The target was a dsRNA-binding protein from Helicobacter.

Target sequence: MILAQSDTTVGFFSHSTDMLNRVKKSPPNKPLLQTLPSLKALPKRVPSHARSLVRRLKATFVYPSAQGSKAFRVVYDPQVLLFLEHLGPLFSTSANLSAQVYNAEIAKQLADIIIEDNRGLAQKPSSKIIKLGRRRKRRLR

Starting minibinder sequence: QRTLRIPIREDGGEIYELELEVLRASIRRDDDGNEYISPTIRPPDRRRRRRRRKRVDYRIYVRRR

All structures and outcomes described here were predicted by computer, and none was measured in an experiment.

## Round 1: Positions 10 and 60

Glu10→Ile and Ile60→Tyr were predicted to impair binding severely. In the starting design, the first baseline, binder Glu10 hydrogen-bonded to target Ser14, which an isoleucine side chain cannot do. Binder Ile60 only grazed target Ile113 and Ile114, and tyrosine added considerable bulk there. The variant could not be placed reliably on the target, and both mutations were dropped.

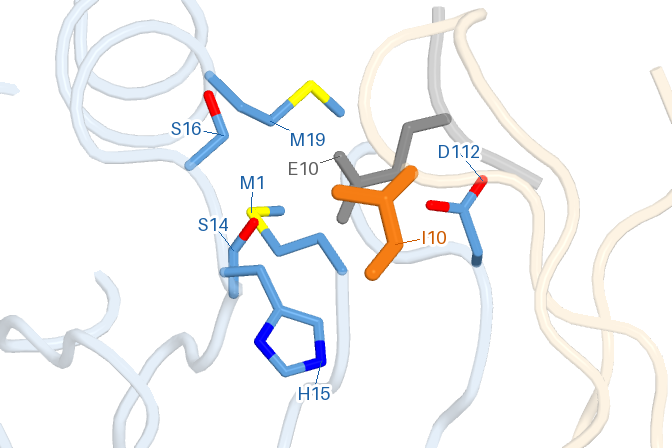
Glu10→Ile, overlaid on the baseline pose near target Ser14, His15 and Ser16, with the old side chain gray, the new one orange and target residues blue. In every panel, a dashed line is a polar contact in that particular model; some don't hold up in repeat predictions, and the text doesn't count them.

## Round 2: Positions 18, 19 and 61

With Leu18→Val, Glu19→Gln and Tyr61→Leu, the design ranked far lower and its binding mode became uncertain. Binder Leu18 had rested against target Phe83 and Leu87, Glu19 had made a backbone hydrogen bond with target His86, and Tyr61 had both paired with and covered target Ile114. Shrinking two side chains may have left too little nonpolar contact. The baseline stood.

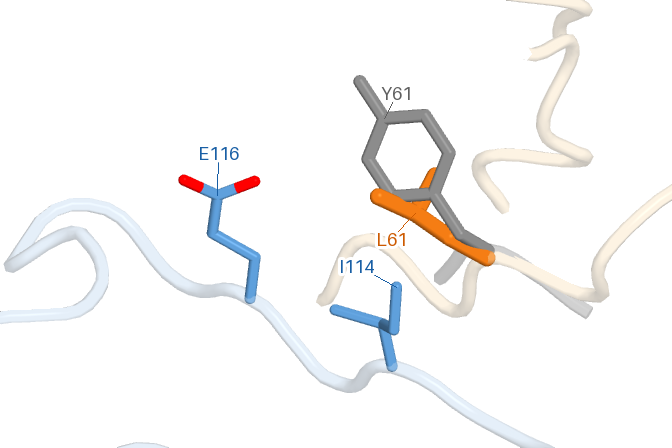
Tyr61→Leu beside target Ile114 and Glu116.

## Round 3: Positions 60 and 63

Computed binding fell sharply after Ile60→Leu and Arg63→Tyr, and neither was kept. Binder Arg63 had lain against target Asp112, their backbones hydrogen-bonded. Tyrosine removed a positive charge near that acid, while leucine lacked the β-branching that suits isoleucine to a strand. Either could have mattered, but no dependable complex emerged to distinguish them.

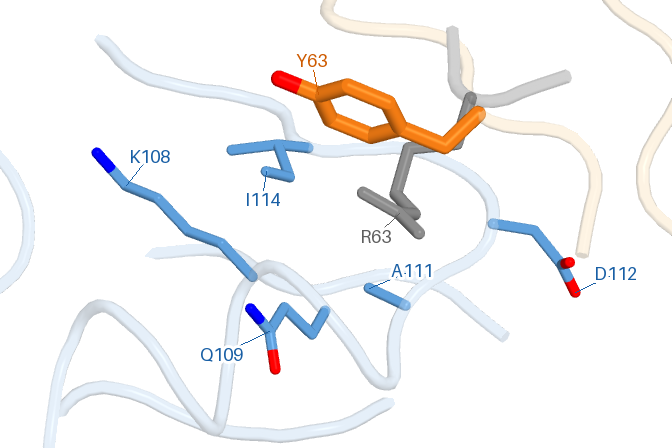
Arg63→Tyr near target Lys108, Asp112 and Ile114.

## Round 4: Positions 20 and 41

Leu20→Phe with Ile41→Arg gave a design expected to be a much weaker binder, with no trustworthy pose. Binder Leu20 and Ile41 had converged from separate strands on Leu82 of a target helix. A rigid ring and a charged side chain were plausibly poor substitutes in this aliphatic cluster, and the original pair stayed.

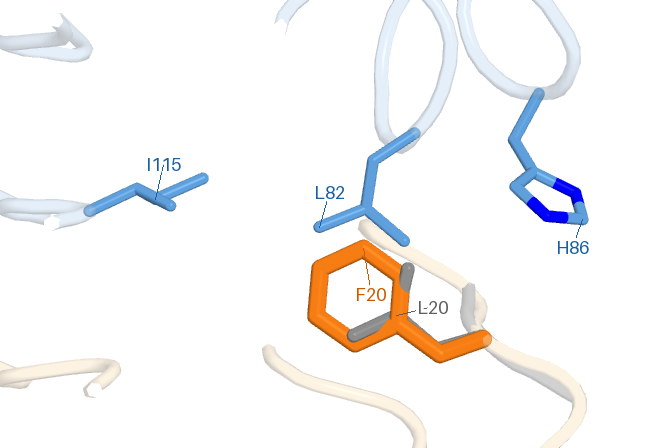
Leu20→Phe near target Leu82, His86 and Ile115.

## Round 5: Positions 43, 54 and 55

Pro43→Leu, Lys54→Arg and Arg55→Asp were predicted to improve binding, and the variant became the baseline. None of the old residues had touched the target consistently. Leu43 now reached target Pro78 and Gln79, and Arg54 lay along Gln79 and hydrogen-bonded to it, while Asp55 stayed out of contact.

Elsewhere, binder Tyr58 traded its packing against Gln79 for a hydrogen bond to that residue's backbone, and binder Ile8 met target Leu87. Fuller coverage of the helix around Pro78 and Gln79 probably helped, although the gain belonged to the three mutations together.

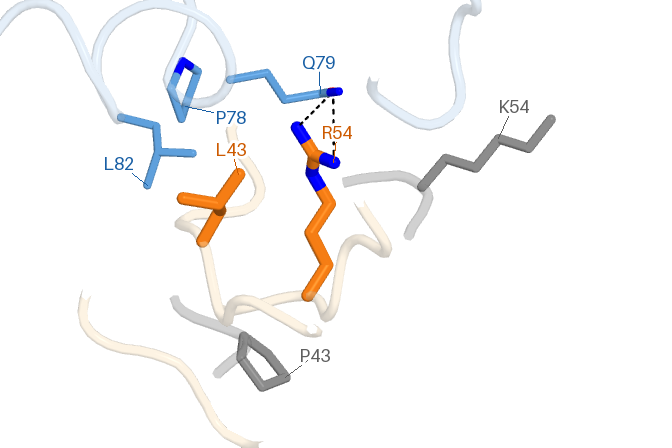
Pro43→Leu and Lys54→Arg near target Pro78, Gln79 and Leu82, with the old binder overlaid on the new pose.

## Round 6: Positions 9 and 43

The predicted effect of Arg9→Glu and Leu43→Met was strongly negative. Binder residue 9 only brushed target Met1 and Asp112 in either form, though glutamate brought a like charge toward the aspartate. Met43 kept target Pro78 but exchanged Gln79 for Leu82.

The hydrogen bonds from binder Arg54 and Tyr58 to Gln79 vanished, although Tyr58 packed against it again. A new salt bridge between binder Arg46 and target Glu85 apparently did not compensate, and the baseline was retained.

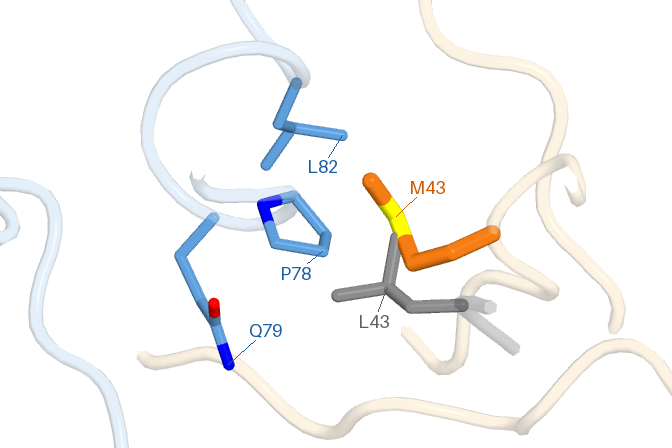
Leu43→Met among target Pro78, Gln79 and Leu82.

## Round 7: Positions 49 and 57

Computed binding went up with Arg49→Gly and Asp57→Pro, and both were carried forward. Binder loop position 49 had no lasting contact before or after. Asp57 had skimmed target Glu116, Asp117 and Asn118, whereas Pro57 settled against Asn118. Removing a carboxylate beside two target acids may have eased repulsion, and proline may have steadied the local backbone. Binder Arg65 also gained a hydrogen bond to the backbone of target Ala111.

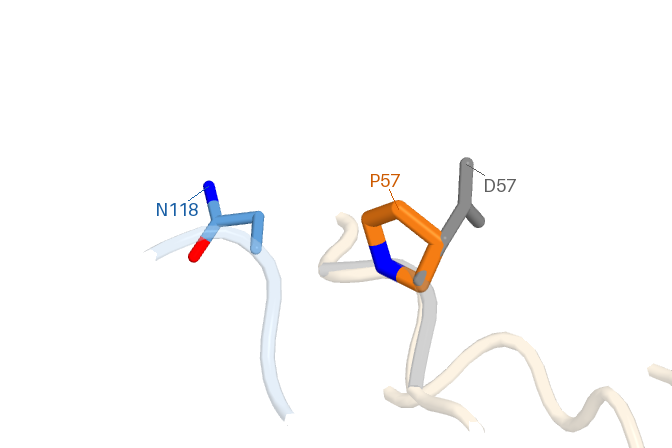
Asp57→Pro next to target Asn118.

## Round 8: Positions 16 and 61

The variant bearing Tyr16→Val and Tyr61→Trp ranked higher and replaced the baseline. Binder Tyr16 had hydrogen-bonded to target His15 and contacted both it and Leu87; valine kept only a faint touch on Leu87. Trp61 preserved the backbone pairing with target Ile114 and extended its packing from Ile114 to Glu116.

Binder Glu10 switched its hydrogen bond from target Ser14 to His15, and binder Asp11 met target Ser16. Binder Arg65 lost its bond to Ala111 and its salt bridge with Asp112. The broader indole ring and the rearrangement around His15 could each have outweighed the losses.

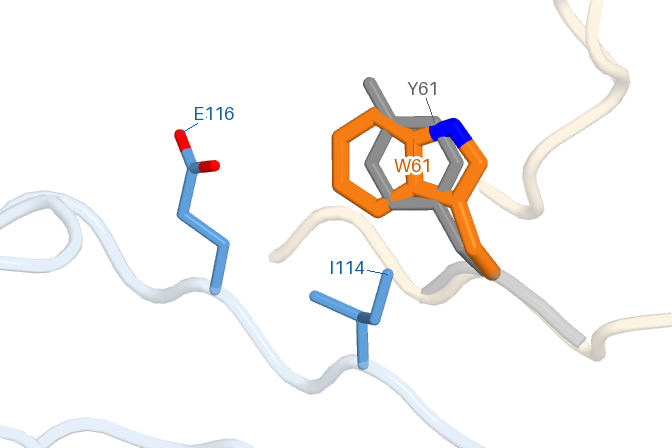
Tyr61→Trp alongside target Ile114 and Glu116.

## Round 9: Positions 10 and 60

Glu10→Asn and Ile60→Leu were predicted to weaken binding greatly, leaving no credible placement, and were discarded. Binder Glu10 had been lying against target His15 as well as bonding to it, and the shorter, neutral asparagine may have fallen short. Binder Ile60 by now contacted target Ile115, where leucine offered the same volume in a different shape.

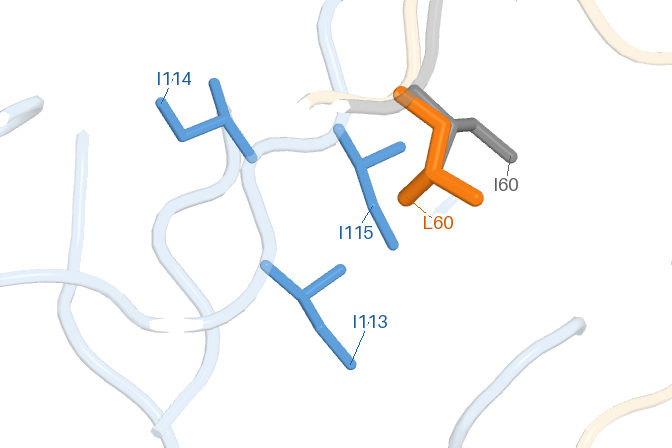
Ile60→Leu near target Ile113, Ile114 and Ile115.

## Round 10: Positions 44 and 61

Pro44→Arg and Trp61→Tyr ranked far below the baseline, which was kept. Binder Pro44 had sat against target Pro78, a compact nonpolar contact ill suited to a long, charged arginine. Tyrosine probably gave up tryptophan's reach to target Glu116. Since earlier baselines had accommodated Tyr61, the loss of a well-defined complex pointed more toward position 44, though this was not tested alone.

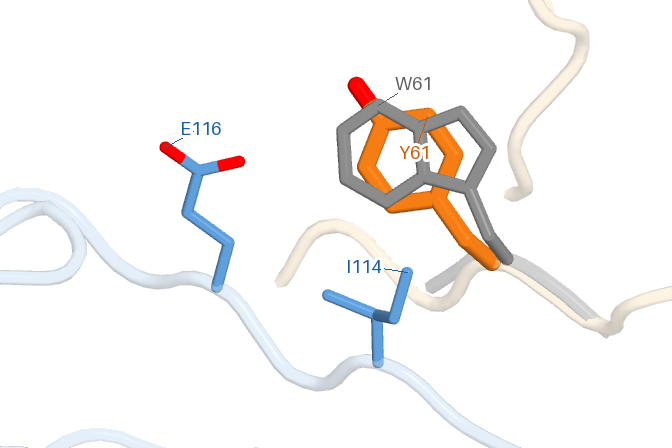
Trp61→Tyr beside target Ile114 and Glu116.

## Round 11: Positions 60 and 62

A large drop in computed binding followed Ile60→Tyr and Val62→Ile, so neither was adopted. Binder Ile60 and Val62 projected from the same face of their strand toward target Ile115 and Ile113, respectively. Enlarging both may have crowded the strand pairing, but the modelled complex was too uncertain to confirm this.

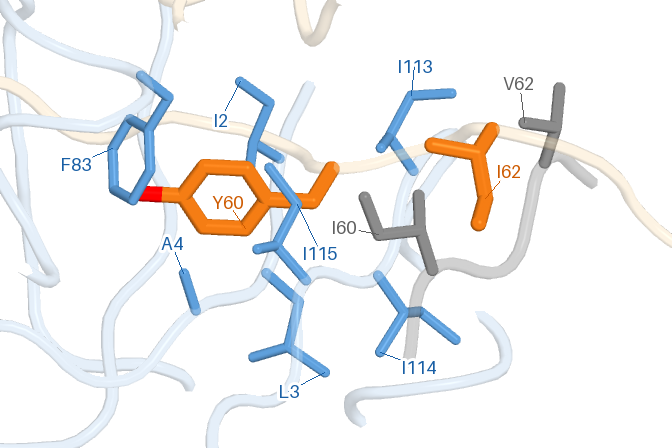
Ile60→Tyr and Val62→Ile, overlaid on the baseline pose near target Ile2, Phe83, Ile113 and Ile115.

## Round 12: Positions 18, 43 and 60

Leu18→Tyr, Leu43→Gln and Ile60→Leu were expected to make a far weaker binder and were set aside. The original binder residues had contacted target Phe83 and His86, Pro78 and Gln79, and Ile115, respectively. Added bulk, added polarity and altered branching thus affected three packing sites at once. Without a reliable structure, their shares could not be separated.

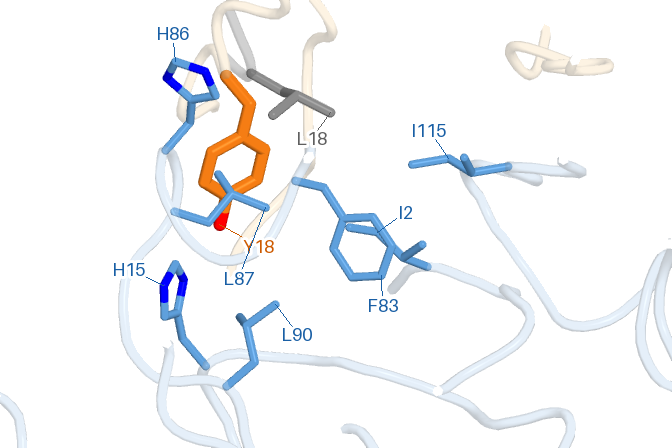
Leu18→Tyr, overlaid on the baseline pose near target Phe83, His86 and Leu87.

## Round 13: Positions 9, 56 and 62

For Arg9→Phe, Val56→Asn and Val62→Phe, the predicted effect was heavily negative and the pose unresolved. Binder Arg9 had been only marginally near target Met1, Met19 and Asp112, whereas Val56 had leaned on target Gln79 and Val62 on Ile113. Replacing two strand-favoring valines with a polar amide and a large ring seemed the likelier cause. The baseline was unchanged.

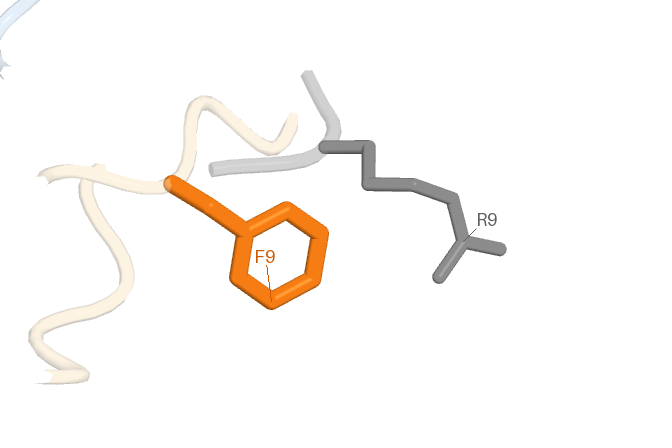
Arg9→Phe, overlaid on the baseline pose, with no target residue near enough to appear.

## Round 14: Positions 44 and 58

Pro44→Phe and Tyr58→His ranked much lower, gave no convincing complex and were not retained. Binder Tyr58 had linked the target's helix and strand, hydrogen-bonding to the Gln79 backbone while contacting Gln79, Leu82, Ile115 and Asp117. The shorter, more polar histidine probably could not span that site. Phenylalanine may also have been too large for Pro44's place against target Pro78.

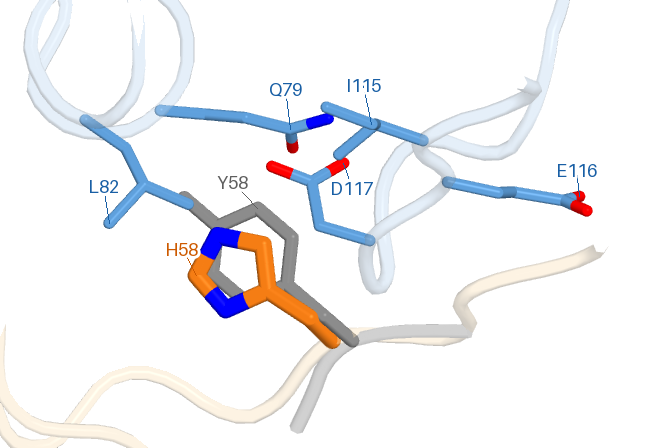
Tyr58→His among target Gln79, Leu82, Ile115 and Asp117.

## Round 15: Positions 10 and 43

Glu10→Ser and Leu43→Val were predicted to impair binding, and the baseline held. Binder Ser10 lost glutamate's hold on target His15, and Val43 only skirted target Pro78 and Gln79, suggesting that both were too short. Binder Trp61 also lost target Glu116, Ile8 replaced Ile6 against target Ile113, and Val56 gained contact with target Asn118.

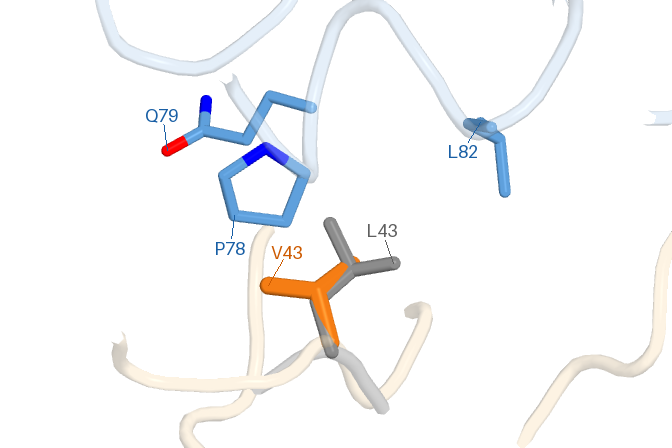
Leu43→Val near target Pro78, Gln79 and Leu82.

## Round 16: Positions 10, 43 and 59

Computed binding dropped steeply with Glu10→Asn, Leu43→Ala and Arg59→Ala, and none was kept. No reliable pose remained, but the first two presumably shortened the binder's reach to target His15 and to Pro78 and Gln79. Binder Arg59 had paired with target Glu116 through backbone atoms, which alanine also has, so that contact alone did not explain any cost of its replacement.

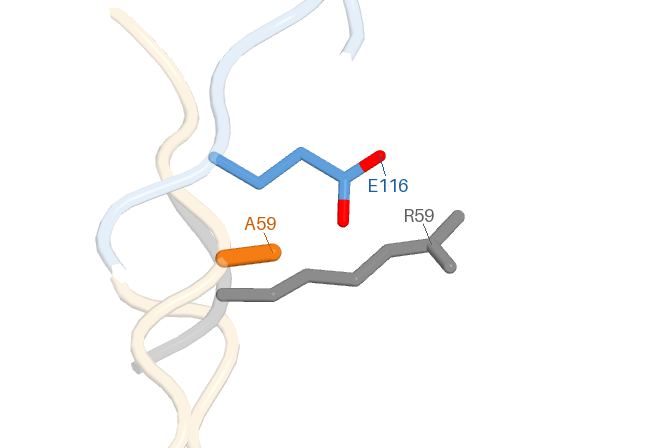
Arg59→Ala opposite target Glu116.

## The resulting design

The best design came from round 8 and combined Tyr16→Val, Pro43→Leu, Arg49→Gly, Lys54→Arg, Arg55→Asp, Asp57→Pro and Tyr61→Trp. It ranked far above the start, with a confidently predicted interface.

Final sequence: QRTLRIPIREDGGEIVELELEVLRASIRRDDDGNEYISPTIRLPDRRRGRRRRRDVPYRIWVRRR

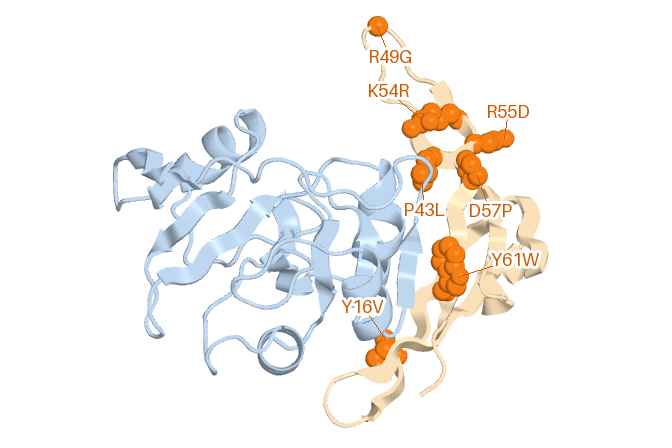
The whole final complex, with the target pale blue, the binder pale orange and side chains that differ from the start as orange spheres.

## What the predictions favored

The predictions favored a binder strand running along the target's strand, with the backbones of binder residues 59, 61 and 63 bonded to target Glu116, Ile114 and Asp112. Branched Ile60 and Val62 met target Ile115 and Ile113, broad Trp61 covered Ile114 and Glu116, and uncharged Pro57 sat by Asn118.

Against the target's helical surface, they favored aliphatic side chains at binder positions 18, 20 and 41, facing Phe83 and Leu82, with Leu43 and compact Pro44 at Pro78. Binder Arg54 and Tyr58 supplied hydrogen bonds to target Gln79. At the loop holding target His15 and Ser16, binder Glu10 and Asp11 provided polar contacts, Asp11 also forming a salt bridge with target Arg22 despite lying near Asp18.

Variants ranked lower when they shortened Glu10 or Leu43, replaced Pro44, Tyr58 or Ile60, enlarged Val62, or put bulk and charge against target Leu82. Because every round combined mutations, these were patterns to avoid rather than established effects of single residues.